The target is methylated-DNA--[protein]-cysteine S-methyltransferase from Denitrovibrio.

Target sequence: MWAHVRNISGLDIYVSYDEDKIYEITSHKPSQEISENIPAKYAYIAEYLRDHTKKSVITEALKDFDLKWTTSFQSRVYKALASIPCGELVSYAHLAELAGSPGACRAVGSVMSKNRFIIALPCHRVVASGRKIGGFSSGLDTKRQLLRAEGIYDI

Starting antibody Fv, numbered sequentially along each chain: VH: QVQLQQSGAELAKPGASVNLSCKASGYIFEIYLMHWVKQRPGQGLEWIGYIFLLVEYSSYNQQFKDKATLTADKSSSTAYMQLSRLTYEDSSVYYCARAADDYGVHRQILDVWGTGTTVTVSS VL: DVLMTQIPLSLPVSLGDQASISCRSSQNLLDSDGHDYLEWYLQKPGQSPKLLIYKVSNRASGVPDRFSGSGSGTDFTLKISRVEAEDLGVYYCFQTRYKPYTFGSGTKLEIK

Predicted starting complex, target first:
């Protein structure tokens, strides 16, 4: 239950799903069989993943993501993250505040490393103090690639 | 067009509570912060707090922590503020205001303001 | 709490004059992200406040170019190059770097 989408940044994206939920959006190619066809109910997500710069956010996708593995804190962080618009950056400290947990910067960093839904939950838009790129679970080259597609070059 | 329509004037006695509403239209309600601001007659503006419905979180100015309660309803796109244990100092105009993503959510830029609700506390 | 001091509190002008309004913060508003967390709002008589300037110097949509903002850190200025009747009202600066967020005391722009 894997589909492939080519992003406008040049990144190859793989989506794990079943009839009920989407379980993963990743740049890492799975070992399982990959289809170029995605079910009609998820077509809106595939369209977004082809060119994520056409919409500021895609918060309506949250209803289709499997988030059962998250704590209450992690869920709040991912919801706050989903609200960060294309072309904008947020610090770990500001994201912690938006998630209702001021001062939880290190815990937010841990939440970013566990993100299973790249691009749609835009952890590539989260940066360290002074606009330093910080970490990214899919590698810094991927983070820069996504940011460049959004018009952010000086990071 | 983004609009914030606030409920009508309230007349209340000291010690009572009032519920103010702010109905939003023209945008995705739950993904933006909704702020509340107090303006006493002939005086400046005071920040009360905000609600972020998507996260189910409210942040308050400590001065208003025991005075105001912020809630919201996604299905009606309406934010609410309950003011409790009213005193004469609570007689004011109260505004709701949206923080916009066109200016960055982390900057708390209040780009659309509601029409205001006048609360009058008198015996 | 961050104290926002506006000078002057009242600014009488003739139409066509240049006007300048000062806003001073008791704390540095420049954050590590390179931004000063300072906005300007205008409240015309009998109306709700409206966003005028965001991020110190950026005009909100529909704001004429006769309005300009400048400054950094603790000192900020709003200038109006040629005052028009529609510019009359109370101007507020607003900081959002530190909670509680605070408004300046206001500057009333009025006809002499």
């Amino acid at each position: 239950m894997w589909a492939h989408v080519r992003n406008i940044s040049g990144l190859d994206i793989y989506v794990s799903y079943d009839e009920d939920k989407i379980y993963e959006i990743t740049s890492h190619k799975p070992s399982q069989e990959i289809s170029e066809n995605i079910p009609a109910k998820y077509a809106y997500i595939a369209e977004y993943l082809r060119d994520h710069t056409k919409k500021s956010v895609i918060t309506e996708a949250l209803k289709d993501f499997d988030l059962k593995w998250t704590t209450s804190f992690q869920s709040r962080v991912y919801k706050a993250l989903a609200s960060i618009p294309c072309g904008e950056l947020v610090s770990y400290a500001h994201l912690a505040e938006l998630a209702g947990s001021p001062g939880a910067c290190r815990a937010v960093g841990s939440v970013m490393s566990k993100n299973r839904f790249i691009i749609a939950l835009p952890c590539h838009r989260v940066v360290a103090s002074g606009r330093k790129i910080g970490g990214f679970s899919s590698g810094l080259d991927t983070k820069r690639q996504l940011l460049r597609a959004e018009g952010i070059y000086d990071i | 067009q983004v609009q914030l329509q606030q409920s009508g004037a309230e007349l209340a006695k000291p010690g009572a509570s009032v519920n103010l509403s702010c109905k939003a239209s023209g945008y995705i309600f739950e993904i933006y912060l909704m702020h509340w601001v107090k303006q006493r007659p002939g005086q400046g503006l005071e920040w009360i707090g905000y609600i972020f419905l998507l996260v189910e979180y409210s942040s308050y100015n400590q001065q208003f922590k025991d005075k105001a309660t912020l809630t919201a309803d996604k299905s009606s796109s309406t934010a609410y503020m309950q003011l409790s244990r009213l005193t004469y100092e609570d007689s004011s105009v109260y505004y709701c205001a949206r923080a916009a993503d066109d200016y960055g959510v982390h900057r708390q830029i209040l780009d659309v303001w509601g029409t205001g609700t006048t609360v009058t506390v008198s015996s | 709490d961050v104290l926002m001091t506006q000078i002057p509190l009242s600014l009488p002008v003739s139409l066509g004059d240049q006007a300048s309004i000062s806003c001073r913060s008791s704390q540095n508003l420049l954050d590590s992200d390179g931004h000063d967390y300072l906005e300007w709002y205008l409240q015309k008589p009998g109306q709700s406040p409206k966003l005028l300037i965001y991020k110190v110097s950026n005009r909100a949509s529909g704001v004429p170019d006769r309005f300009s903002g400048s400054g950094s850190g603790t000192d900020f200025t709003l200038k109006i190059s040629r005052v028009e009747a529609e510019d009359l009202g109370v101007y507020y600066c607003f900081q959002t770097r530190y909670k509680p967020y605070t408004f300046g005391s206001g500057t009333k722009l009025e006809i002499k």

All structures and binding outcomes here come from prediction, and none has been measured.

The first variant, heavy-chain L54->I, is superior to the start by the score and becomes the reference. In CDR-H2, the leucine lies against target K79, while isoleucine rests on target T59. The side chain stays hydrophobic, so its different branching probably accounts for the gain.

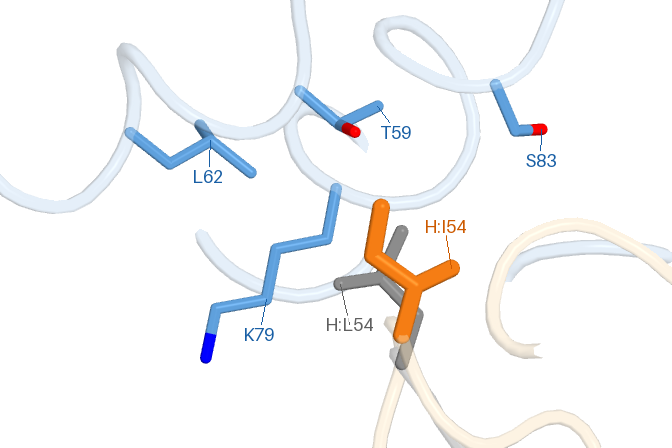
Heavy-chain L54->I, with the old side chain gray, the new one orange, and target T59, L62, K79 and S83 blue. Throughout, dashed lines are the polar contacts of just the one model drawn; a bond that most other predictions lack is treated as absent in the text.

Heavy-chain H106->G is far inferior by the score. This CDR-H3 histidine only grazes target H94, yet without it the antibody cannot be placed with confidence. So faint a contact hardly explains the loss, though glycine may loosen the loop.

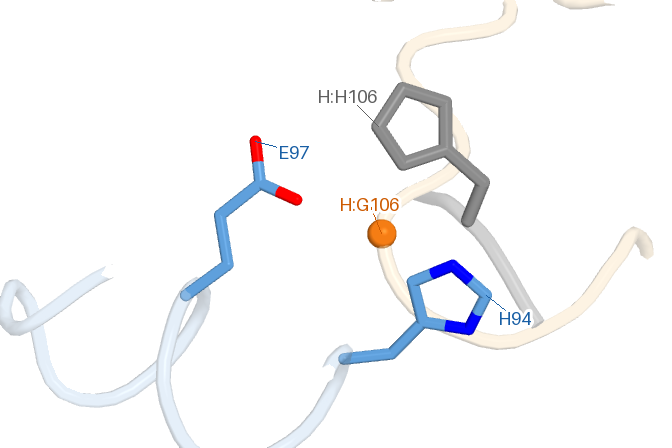
Heavy-chain H106->G, overlaid on the earlier pose beside target H94 and E97.

Next door, heavy-chain V105->Y also scores as far inferior. The valine hydrogen-bonds to target H94 through its backbone, and the tyrosine variant has no reliable pose. In this version of the loop, a large ring may be hard to accommodate while keeping that bond.

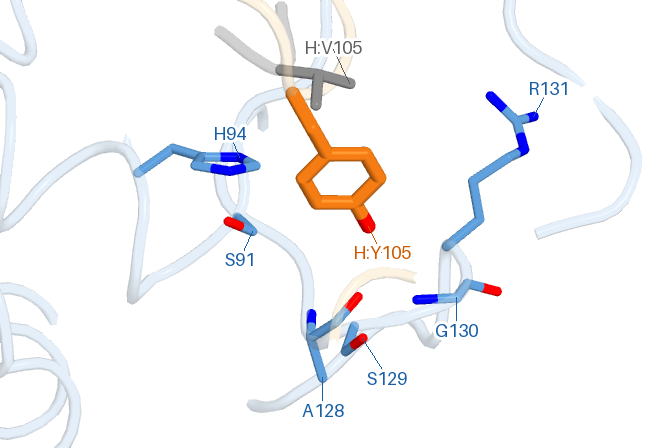
Heavy-chain V105->Y on the earlier pose, near target S91, H94 and A128 through R131.

With heavy-chain R107->K, the result is far inferior to the reference. The CDR-H3 arginine hydrogen-bonds to the backbone of target S83 and leans on target L98; lysine yields no convincing placement. Both are positive, which suggests that arginine's reach or its flat, hydrogen-bonding guanidinium group matters beyond charge.

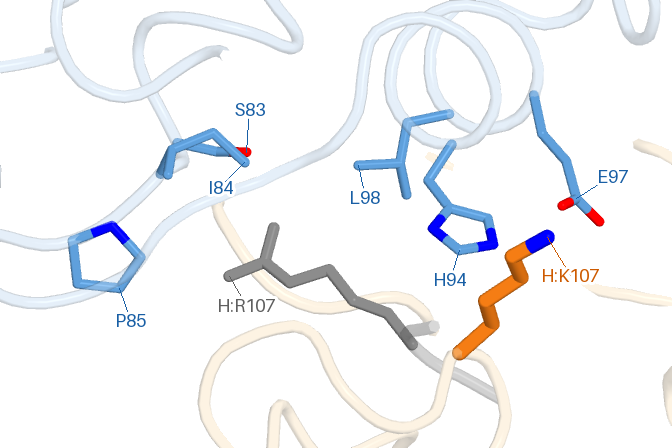
Heavy-chain R107->K on the earlier pose, with target S83, H94, E97 and L98.

Heavy-chain D101->R is superior by the score and is carried forward. The CDR-H3 aspartate sits close to another negative charge, target E88. Arginine removes that pairing and hydrogen-bonds to the backbone of target S83, and either effect could help. The gain comes despite heavy-chain F52 leaving target A80 and light-chain Y101 losing its hydrogen bond to target E97.

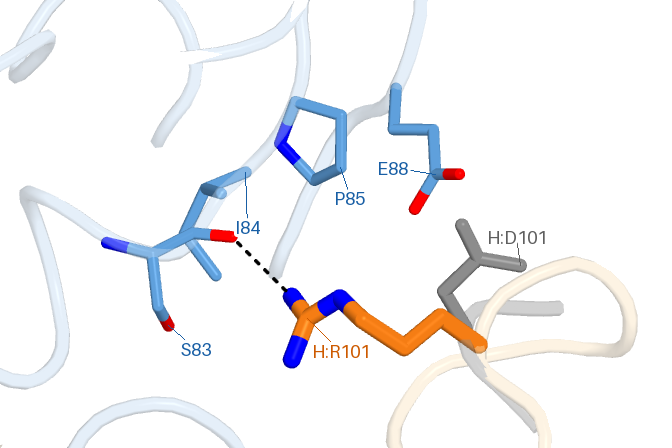
Heavy-chain D101->R beside target S83, I84, P85 and E88.

On this new reference, heavy-chain V105->Y scores about level and is not kept. Valine now just brushes target E88, and tyrosine finds no lasting partner. The change was very costly earlier, so its effect seems to depend on how the surrounding loop sits.

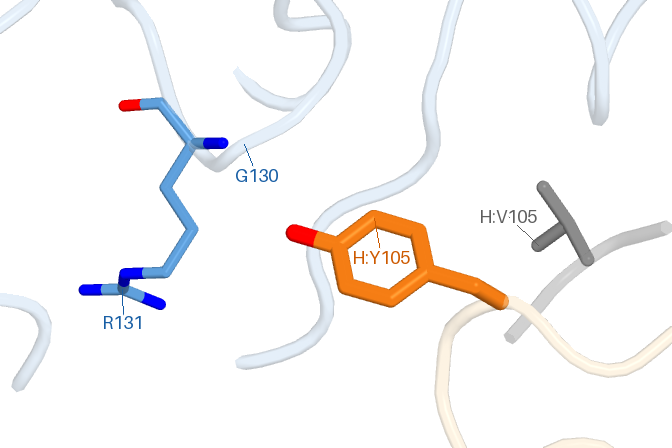
Heavy-chain V105->Y near target G130 and R131, with the old binder overlaid on the new pose.

The score rates heavy-chain I54->E far inferior. Isoleucine nestles against target T59 and L62. With glutamate the antibody adopts another pose, in which this residue hydrogen-bonds to target S91 and S129 and, backbone to backbone, to target G130. A charge is probably unwelcome on the original, largely nonpolar patch, and the new bonds do not compensate.

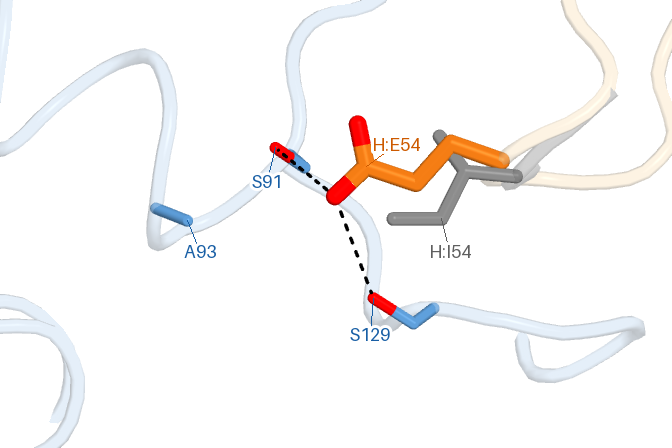
Heavy-chain I54->E with target S91, A93 and S129, the old binder overlaid on the new pose.

Heavy-chain F52->T proves far inferior as well. The CDR-H2 phenylalanine presses on target L98, and threonine leaves the pose uncertain. A small polar side chain presumably cannot replace the ring's broad hydrophobic surface.

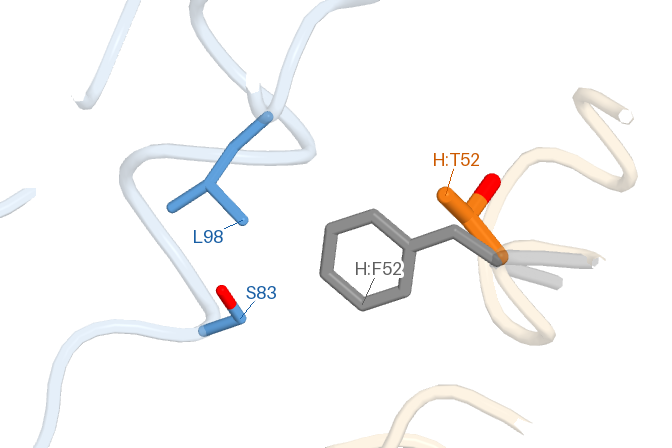
Heavy-chain F52->T on the earlier pose, next to target S83 and L98.

In CDR-H1, heavy-chain I28->V leaves the score essentially unchanged, and the reference stands. Isoleucine only skims target S56 and V57, and the shorter valine has no consistent contact. There appears to be little to lose at this edge.

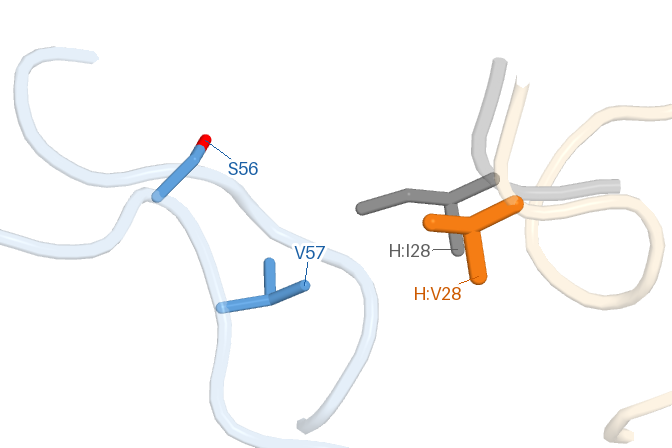
Heavy-chain I28->V beside target S56 and V57.

Heavy-chain G104->D roughly ties with the reference and is not adopted. The CDR-H3 glycine has a marginal contact with target H94, while aspartate makes no steady one. The added charge is probably tolerated because it stays clear of the target.

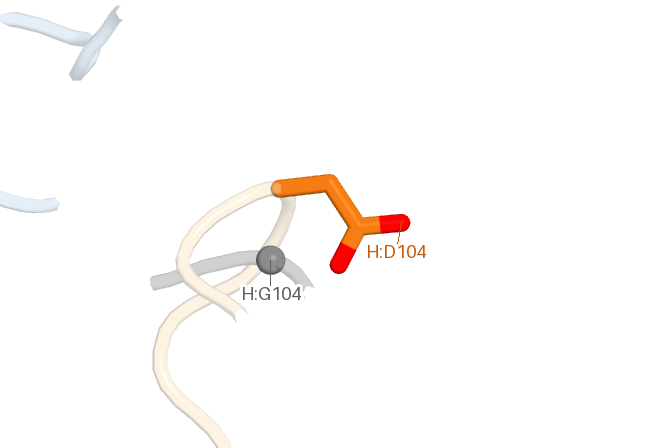
Heavy-chain G104->D, with no target residue near enough to draw.

Heavy-chain H106->G, tried on the current reference, is superior by the score and is kept. Histidine here rests against target H94, whereas glycine lightly touches target H94 and E97. Meanwhile heavy-chain F52 regains target A80, and heavy-chain R101 adds a hydrogen bond to target S83. Removing the ring may let these residues settle closer. Only heavy-chain D101->R separates this background from the one where the same change was far inferior, so the two positions need to be judged together.

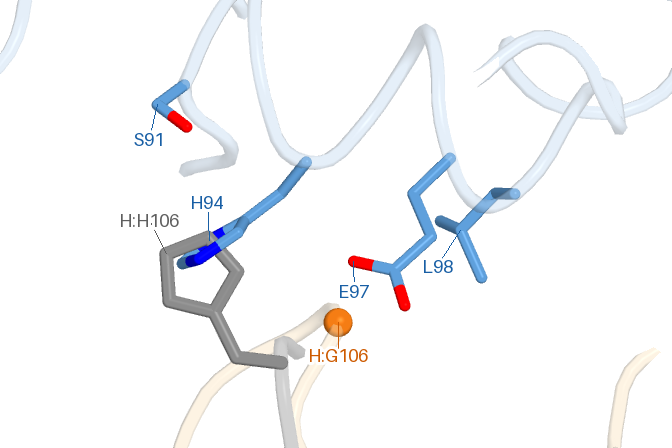
Heavy-chain H106->G among target S91, H94, E97 and L98.

Heavy-chain V55->T comes out far inferior. This CDR-H2 valine fits among target R76, K79, A80 and A99, and threonine retains only A80. Heavy-chain I54 also trades target L62 for K79, and heavy-chain R101 picks up target P85. Threonine is nearly valine's size, so the likely problem is a hydroxyl among the alanines and the hydrocarbon stems of arginine and lysine.

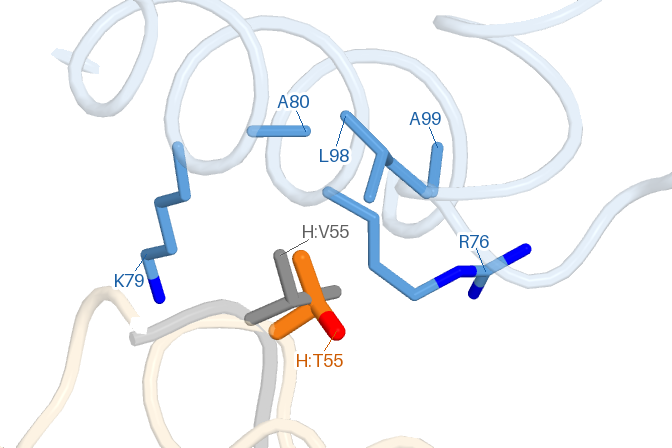
Heavy-chain V55->T with target R76, K79, A80, L98 and A99.

By the score, heavy-chain I31->S is far inferior. The CDR-H1 isoleucine covers target V57 and S83, while serine hydrogen-bonds to target T59. Heavy-chain R101 loses a hydrogen bond to target S83 and meets target V57. Light-chain Y37 gains packing against target H94, and light-chain K99 a salt bridge to target E97, but these apparently cannot make up for the lost hydrophobic cover and hydrogen bond.

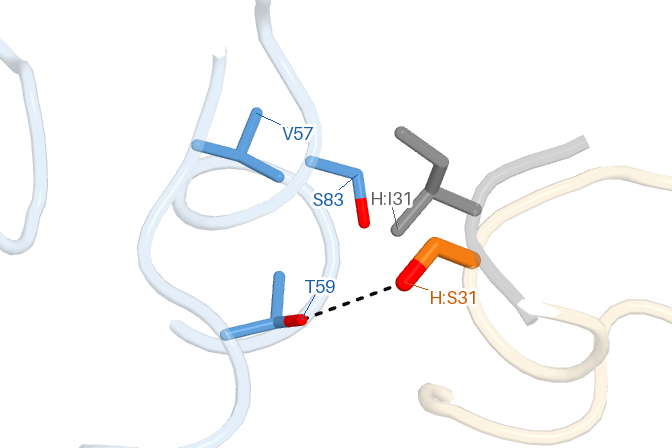
Heavy-chain I31->S beside target V57, T59 and S83.

The reversion heavy-chain I54->L is about even with the reference, so isoleucine stays. Leucine returns to target K79 in place of T59 and L62, while heavy-chain I31 gains target T59 and heavy-chain L33 gains target L98. These adjustments may be why isoleucine's earlier advantage does not show here.

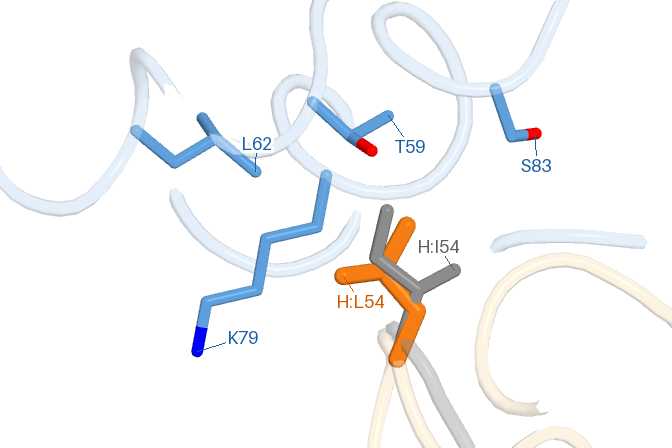
Heavy-chain I54->L with target T59, L62, K79 and S83.

Heavy-chain R101->A is inferior by the score. Alanine touches target P85 but cannot make arginine's hydrogen bonds to target S83, and heavy-chain I54 loses target L62. New contacts form between heavy-chain I31 and target T59, heavy-chain L33 and target L98, and light-chain K99 and target E97, without closing the gap. Arginine therefore seems to contribute more than the mere removal of aspartate's charge.

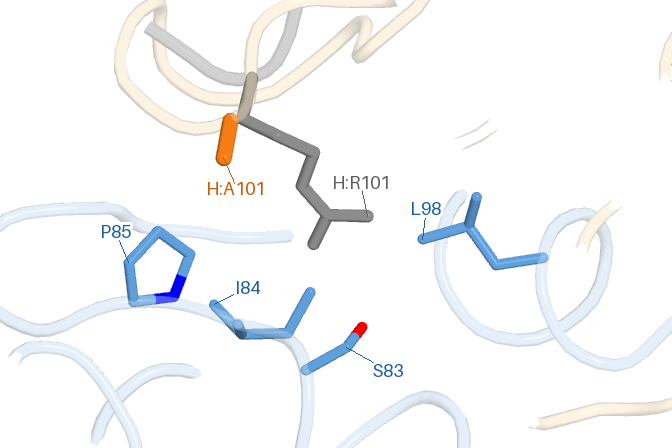
Heavy-chain R101->A near target S83, I84, P85 and L98.

Heavy-chain F52->L gives a far inferior score. Phenylalanine spans target A80 and L98, but leucine reaches only L98. Taken with the threonine result, this suggests that the site needs the ring's size and shape as well as its hydrophobicity.

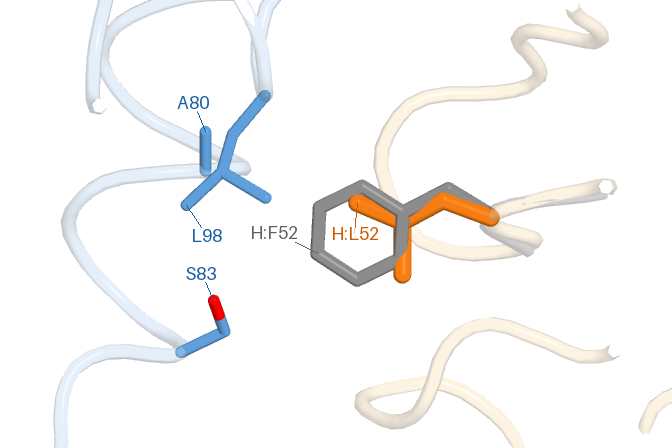
Heavy-chain F52->L beside target A80, S83 and L98.

Light-chain D33->H, in CDR-L1, scores as inferior and is dropped. Aspartate sits at the fringe of target H94 and S129, and histidine lies more firmly against S129. Heavy-chain Y103 gains target I84, P85 and V90, while heavy-chain V105 loses target V90. That rearrangement of CDR-H3 may be the cost, though the contacts do not settle it.

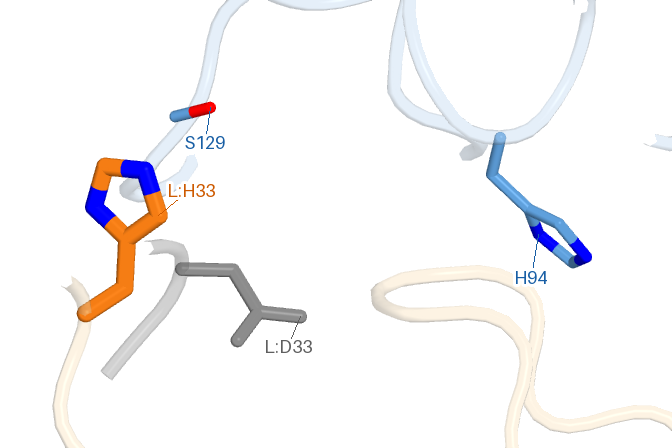
Light-chain D33->H with target H94 and S129.

The best design overall carries heavy-chain L54->I/D101->R/H106->G. It is far superior to the start by the score, and its interface is predicted with confidence.

Final sequence: VH: QVQLQQSGAELAKPGASVNLSCKASGYIFEIYLMHWVKQRPGQGLEWIGYIFLIVEYSSYNQQFKDKATLTADKSSSTAYMQLSRLTYEDSSVYYCARAARDYGVGRQILDVWGTGTTVTVSS VL: DVLMTQIPLSLPVSLGDQASISCRSSQNLLDSDGHDYLEWYLQKPGQSPKLLIYKVSNRASGVPDRFSGSGSGTDFTLKISRVEAEDLGVYYCFQTRYKPYTFGSGTKLEIK

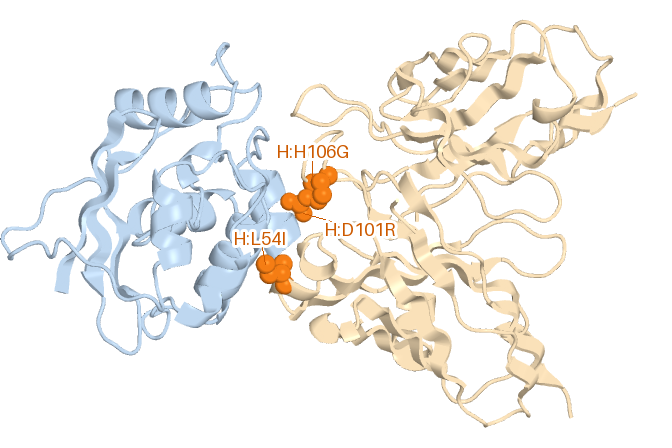
The final complex, with the target pale blue, the binder pale orange, and side chains that differ from the start as orange spheres.

Against this target, the predictions favor closely fitted hydrophobic side chains on the heavy chain: I31 on target V57 and S83, the F52 ring across target A80 and L98, and V55 among target R76, K79, A80 and A99. Heavy-chain position 54 suits isoleucine, on target T59 and L62, with leucine about as good in the final background.

In CDR-H3, they favor heavy-chain R101 hydrogen-bonding to target S83, and glycine at heavy-chain 106 once that arginine is present. Heavy-chain R107 is strongly preferred to lysine in the one background tested. Completing the modelled interface, heavy-chain V105 meets target V90 and H94, heavy-chain Y57 rests on target G100, and light-chain Y37 and Y101 hydrogen-bond to target H94 and E97, respectively, although none of these tyrosines was varied.

For predicted binding, avoid polar replacements at heavy-chain 31 and 55, smaller side chains at heavy-chain 52, acids at heavy-chain 54 and 101, and histidine at light-chain 33. The changes tried at heavy-chain 28 and 104 make little difference.